# A helical minibinder against the RUNX3 Runt domain

The target is the Runt domain of human Runt-related transcription factor 3 (RUNX3).

Target sequence: SMVDVLADHAGELVRTDSPNFLCSVLPSHWRCNKTLPVAFKVVALGDVPDGTVVTVMAGNDENYSAELRNASAVMKNQVARFNDLRFVGRSGRGKSFTLTITVFTNPTQVATYHRAIKVTVDGPREPRR

Starting binder sequence: SRIAYVKRIAIEFLAERQENLRRYRASGNEDGGEDIRVLEQFIKNNTRMIKALEAAEAAEAQQ

Predicted starting complex, target first:
């Protein structure tokens, strides 16, 4: 099935805990407040009206509600594209953020992307001298 | 079908990744090449996923 293919072949699209939503993969480790290499996207598998607001929240046991930039997008053609989403808050040593994706249909739908991204001041590279 | 739909989306996302890689390379981004390495890995993984989706789609069509 499609779900089995996604589970077996890590790629651009990842499952959330909701059968109704996929999202784009994020880098496993990134520098705080840095533009992502490609826009974060949420893909609806069930019908979601164009214009529906979609938001992202990031958190974990270290930083329960991390500061984000540009954490809102609008669904168009079943895809919500976040323009320059940035993670300002840090996730903590050895820890990743879990993302909570909220889709503002009536009733509101929520999807979770567990252990999505580690965010640090220096990112995945040691700073240059 | 849902497989075909997800495949279409994955192909669109792959195209965006490839365009971003072209822009990064053209800009002379040489500060260690980390963004380029991340994009290259994303493209590799996504290409593999698309091939698996194509195979699943073909199997579905043979029913």
């Amino acid at each position: 099935s499609m779900v089995d293919v996604l589970a077996d072949h890590a790629g651009e699209l990842v499952r959330t805990d909701s059968p109704n939503f996929l999202c784009s993969v994020l880098p496993s480790h990134w520098r705080c407040n840095k533009t992502l290499p490609v826009a974060f996207k949420v893909v609806a598998l069930g019908d979601v009206p164009d214009g529906t607001v979609v938001t992202v929240m990031a958190g974990n046991d270290e930083n329960y509600s991390a500061e984000l930039r540009n954490a809102s997008a609008v669904m168009k053609n079943q895809v919500a594209r976040f323009n320059d989403l940035r993670f300002v808050g840090r996730s903590g040593r050895g820890k990743s953020f879990t993302l909570t994706i909220t889709v503002f249909t009536n009733p509101t739908q929520v999807a979770t992307y567990h252990r999505a991204i580690k965010v640090t001041v220096d990112g995945p590279r040691e700073p240059r001298r | 079908s849902r497989i075909a739909y997800v495949k279409r989306i994955a192909i669109e996302f792959l195209a965006e990744r490839q365009e971003n890689l072209r822009r990064y390379r053209a800009s002379g981004n040489e500060d260690g090449g980390e963004d380029i390495r991340v994009l290259e890995q994303f493209i590799k993984n996504n290409t593999r996923m698309i091939k698996a989706l194509e195979a699943a789609e073909a199997a579905e069509a043979q029913q």

All structures and changes in binding described here are computed predictions, not laboratory measurements.

## The start of helix 2 and the neighboring end of helix 1

The first mutant changes G to K at position 33, in the binder's second helix, and the modelled interaction gets much stronger. Neither residue keeps a steady hold on the target, but binder D35 and V38 now both rest against target P37. Lysine favors a helix far more than glycine does, so it may act indirectly by steadying this segment. K33 is carried forward.

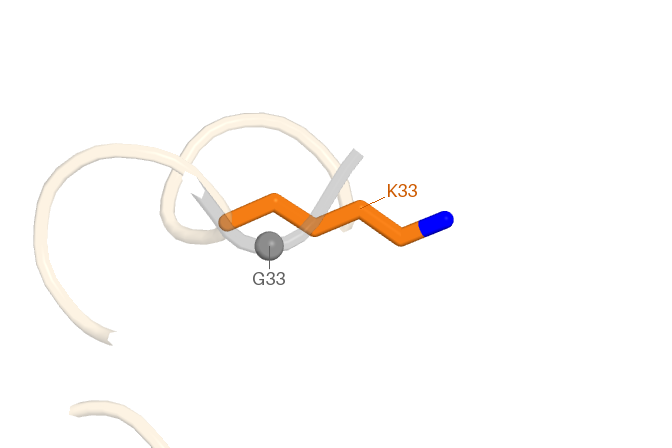
G to K at binder position 33, with the old side chain in gray and the new in orange; target residues, blue in close-ups, are too distant to appear here. These views use one predicted model apiece and draw its polar contacts as dashes; the text follows the consensus of the predictions, so the two can differ.

Next door, E to T at position 34 underperforms the best design so far in silico. The glutamate lies against target P124, whereas threonine meets target W30 and hydrogen-bonds to target E126. A short, branched side chain may be a poor substitute here in both reach and helix preference. E34 stays.

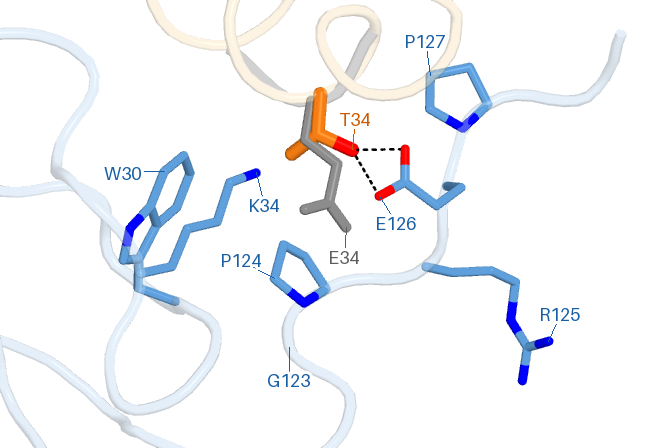
E to T at binder position 34, near target residues including W30, P124, R125 and E126.

With L to M at position 39, further along helix 2, predicted affinity decreases sharply. Both side chains touch target P37, so the local contact does not explain the drop. Among wider shifts, binder E34 leaves target P124 and binder D35 leaves target W30, suggesting that the more flexible methionine seats the helix differently. Leucine is retained.

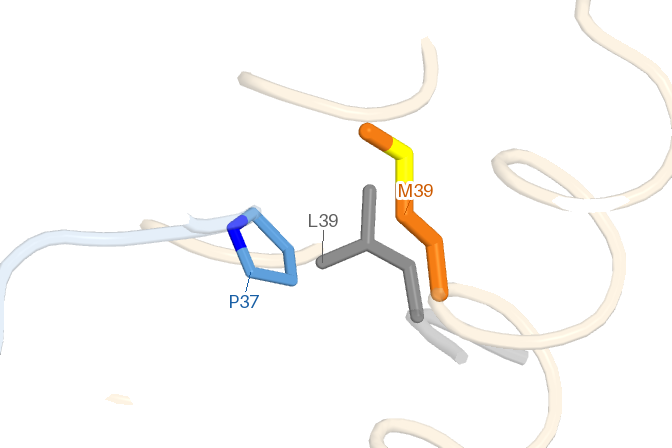
L to M at binder position 39, beside target P37.

Changing Y to N at position 24, late in helix 1, is expected to hurt. The tyrosine only grazes target L36 and P37, and the smaller asparagine makes no lasting contact. Binder D35 also loses target P37, so the ring may help organize this corner despite its light touch. The mutation is dropped.

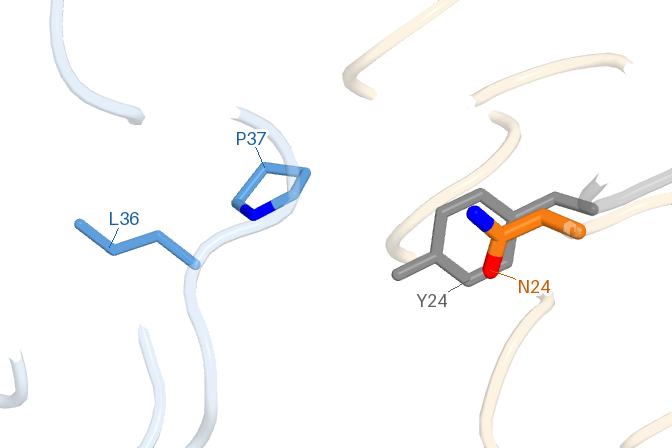
Y to N at binder position 24, with target L36 and P37.

## The middle of helix 1 and the target loop around K34

A double mutant, F to L at position 13 in helix 1 and D to P at position 35 in helix 2, leaves predicted affinity about the same. Leucine preserves the ring's contacts with target E12, L13 and K41 but misses V43. Proline stays against target W30 while giving up target P37 and the salt bridge to target K34. The two effects cannot be separated and might offset each other. Neither mutation is kept.

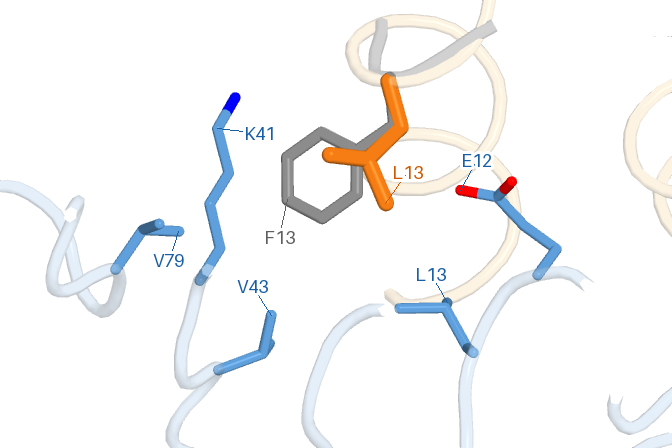
F to L at binder position 13, among target E12, L13, K41, V43 and V79.

The mutation D to W at position 31, early in helix 2, is computed to be strongly unfavorable. Where aspartate just brushes target K34, tryptophan presses against target K34 and T35. However, binder E34 loses target P124 and binder D35 loses target W30. The bulky ring may gain its contacts by displacing more useful ones, and D31 remains.

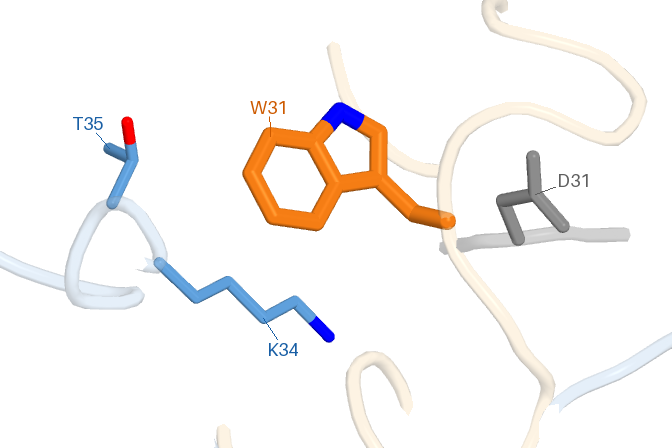
D to W at binder position 31, next to target K34 and T35.

Back in helix 1, F to I at position 13 makes the modelled interaction much weaker. Isoleucine keeps target E12, L13 and K41 and loses V43, just as leucine does in the double mutant, so that loss alone is an incomplete explanation. Branching close to the backbone may disturb the helix: binder I3 comes off target M2, and binder Y5 off target L45. F13 stays.

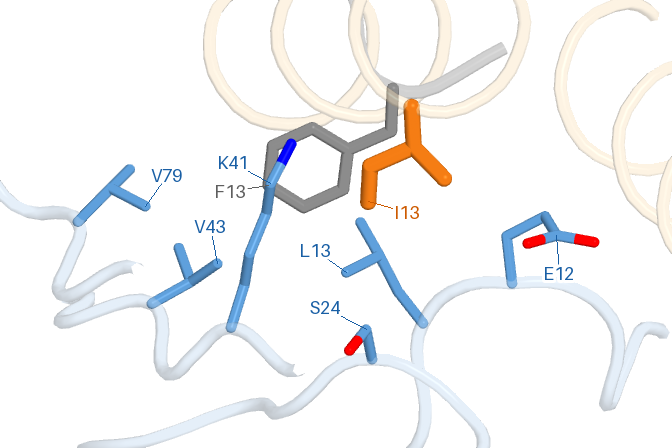
F to I at binder position 13, with target E12, L13, S24, K41, V43 and V79.

## Helix 1 along the target's strands

Near the binder's N-terminus, R to M at position 2 is expected to help slightly. Arginine lies against target M2, while the new methionine contacts target L45. An uncharged, flexible side chain plausibly suits this leucine surface. The mutant becomes the best design so far, carrying both M2 and K33.

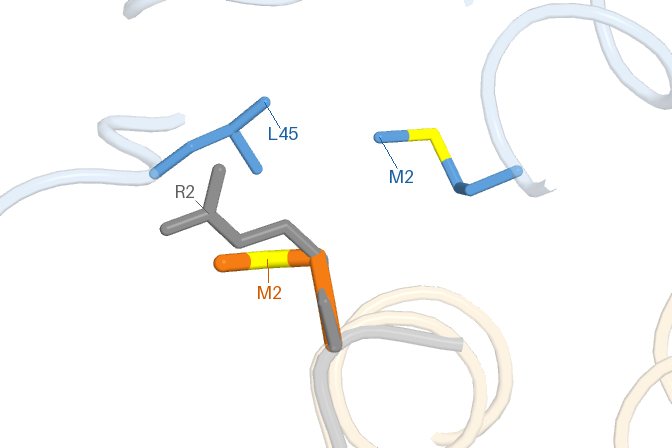
R to M at binder position 2, with target M2 and L45.

On this background, F to I at position 13 again underperforms by a wide margin in silico. Here phenylalanine touches target L13, S24, K41, V43 and V79, while isoleucine reaches only E12, L13 and K41. Binder I3 and Y5 lose the same partners as before, supporting the idea that isoleucine unsettles helix 1. The mutation is not adopted.

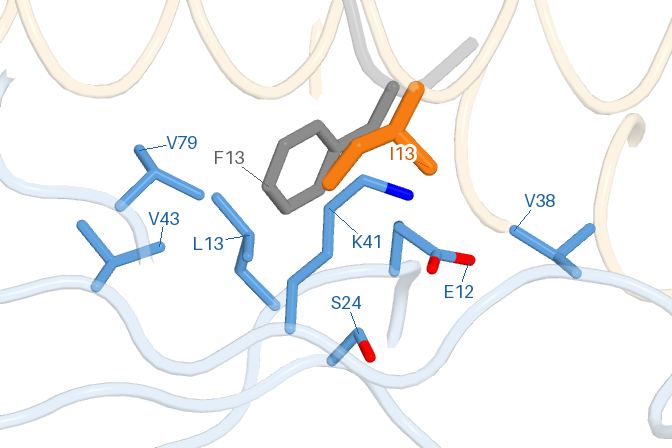
F to I at binder position 13, near target residues including L13, S24, K41, V43 and V79.

For F to Y at position 13, predicted affinity decreases steeply. The complex can no longer be modelled with confidence, so there are no new contacts to interpret. Tyrosine adds only a hydroxyl, which may be hard to accommodate near the nonpolar target L13, V43 and V79. Phenylalanine is kept.

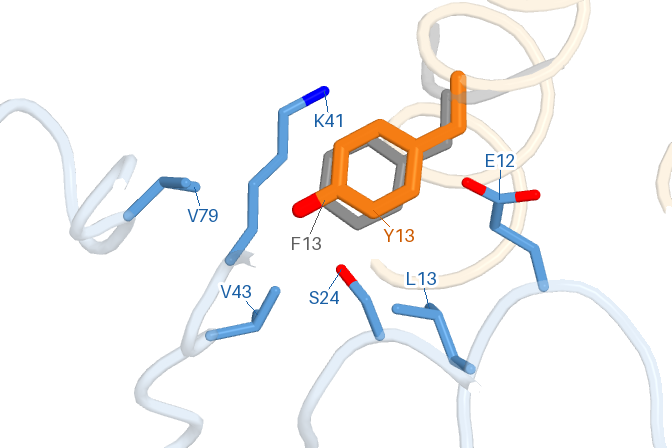
F to Y at binder position 13, shown with target E12, L13, S24, K41, V43 and V79.

Two turns earlier, Y to A at position 5 is computed to be unfavorable. Tyrosine leans on target L45, whereas alanine has no consistent partner. Binder M2 loses target L45 as well, and binder V6 loses target L22. The large ring seems to support the packing of its neighbors, and it stays.

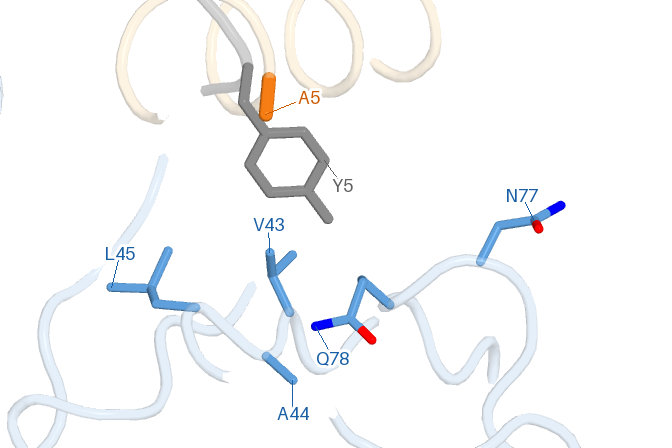
Y to A at binder position 5, near target V43, A44, L45, N77 and Q78.

## Polar and nonpolar contacts on both helices

With D to L at position 35 in helix 2, the modelled interaction gets much weaker. Leucine still touches target W30 and P37 but cannot form the salt bridge to target K34. Losing the charge may contribute, although the double mutant with proline also lacks it at no net cost, so leucine's bulk may matter too. D35 is retained.

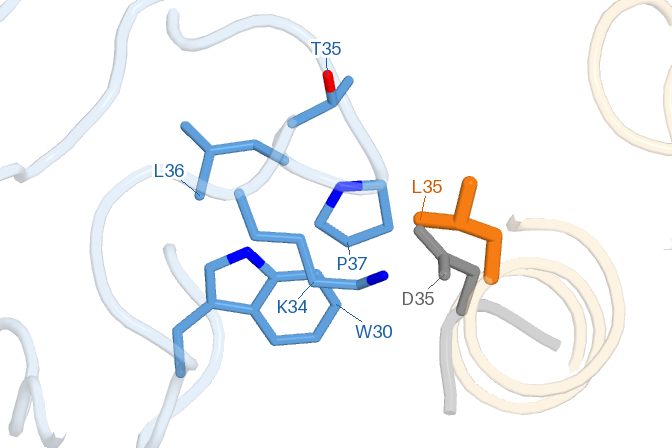
D to L at binder position 35, with target W30, K34, T35, L36 and P37.

Later in the same helix, N to K at position 46 is expected to hurt badly. Asparagine sits against target E12, and the lysine mutant yields no reliable placement on the target. Although a positive charge might seem to suit the glutamate, the site may lack room for a long side chain. N46 stays.

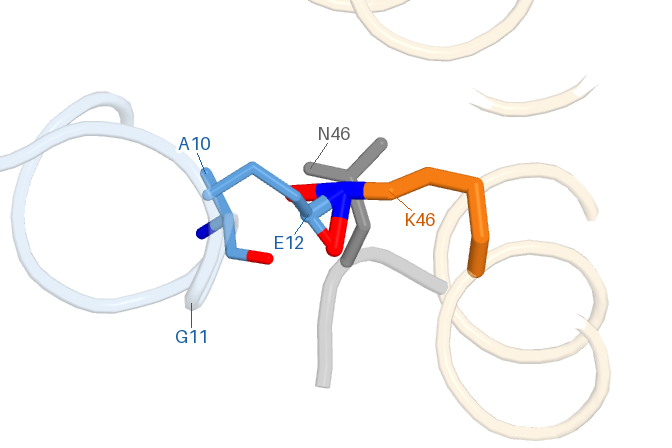
N to K at binder position 46, beside target A10, G11 and E12.

In helix 1, I to K at position 9 underperforms in silico. The side chain trades target L13 for target V79, and on the other helix binder M49 loses target L6 and L13. A charge probably fits poorly on this hydrophobic patch shared by both helices. Isoleucine remains.

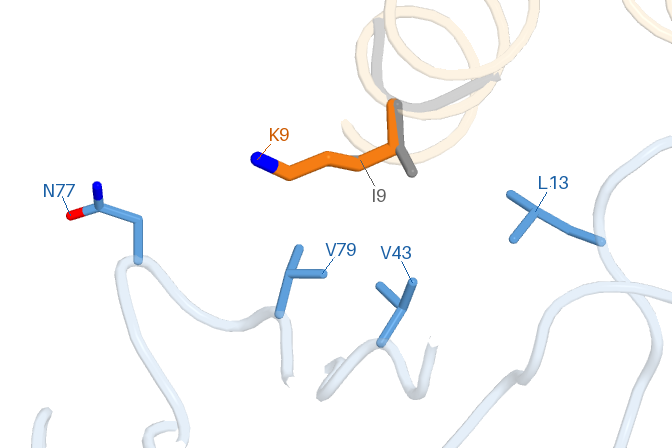
I to K at binder position 9, among target L13, V43, N77 and V79.

When R changes to W at position 17, also in helix 1, predicted affinity decreases. Tryptophan keeps contact with target E12 and V38 and removes a positive charge near target K41, but forfeits the salt bridge to E12. Binder E16 also slips off target V38. The rigid ring may be awkward here, quite apart from the lost charge pair, and it is not carried forward.

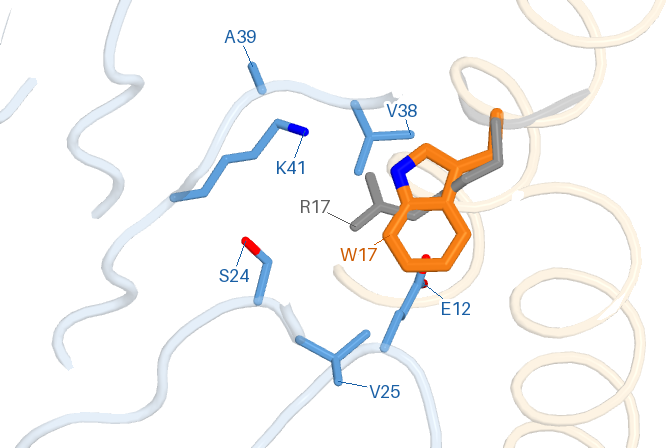
R to W at binder position 17, near target residues including E12, V38 and K41.

The mutation E to A at position 34, in helix 2, is computed to be highly unfavorable. Glutamate spans target W30 and P124, while alanine instead meets target E126, with a backbone hydrogen bond. Binder D35 and V38 both lose target P37. As with threonine, a shorter side chain exchanges P124 for E126, suggesting that glutamate's reach helps position the helix. E34 is kept.

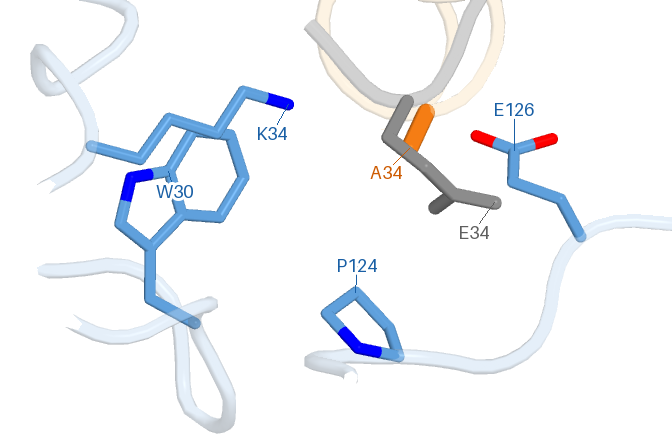
E to A at binder position 34, with target W30, K34, P124 and E126.

## The target surface from V25 to V38

A mutant combining R to M at position 17 in helix 1 with F to W at position 42 in helix 2 outperforms the best design so far in silico. Methionine only skims target V38, giving up the salt bridge to target E12 but also removing the like charge near target K41. Tryptophan keeps the phenylalanine's contacts with target V25, L26, P27 and V38 and extends to P37. Broader nonpolar coverage, reduced repulsion or both could be responsible, since neither mutation is tested alone. Both are kept.

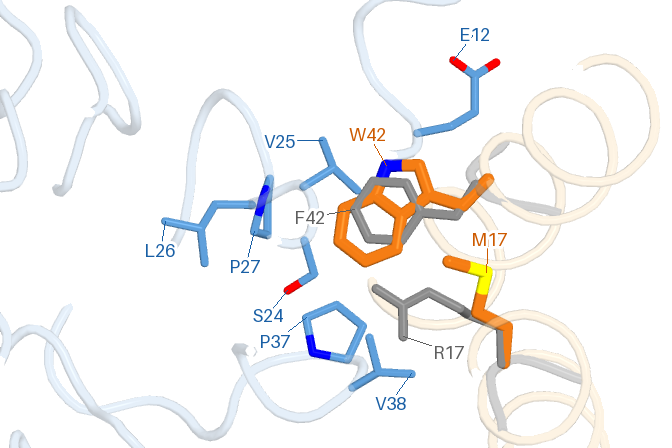
R to M at binder position 17 and F to W at position 42, with target E12, S24, V25, L26, P27, P37 and V38.

## The interface as a whole

The best design overall carries R to M at position 2, R to M at position 17, G to K at position 33 and F to W at position 42. Its modelled interaction is much stronger than that of the starting design, and its interface is predicted with confidence.

Final binder sequence: SMIAYVKRIAIEFLAEMQENLRRYRASGNEDGKEDIRVLEQWIKNNTRMIKALEAAEAAEAQQ

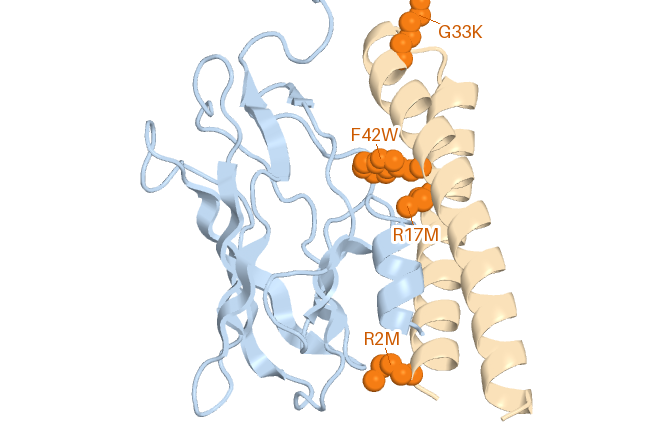
The final complex, with the target in pale blue, the binder in pale orange and the side chains that differ from the start as orange spheres.

On helix 1, the predictions favor a largely nonpolar face: phenylalanine at binder position 13 against target L13, S24, K41 and V43, a hydrophobic residue at 9, and tyrosine at 5 against target L45, with a slight preference for methionine at 2. Binder E16 forms salt bridges with target K41 and R81, though no mutant tests their value.

On helix 2, they favor lysine over glycine at binder position 33, glutamate at 34 reaching target W30, P124 and R125, and aspartate at 35 beside target K34. Leucine at 39 and a large aromatic residue at 42 cover target P37, with tryptophan at 42 favored in combination with methionine at 17. The compact asparagine at 46 suits the space beside target E12.

The predictions argue against isoleucine or tyrosine at binder position 13, lysine at 9 or 46, tryptophan at 17 or 31, leucine at 35, methionine at 39, and shortened side chains at 5, 24 or 34.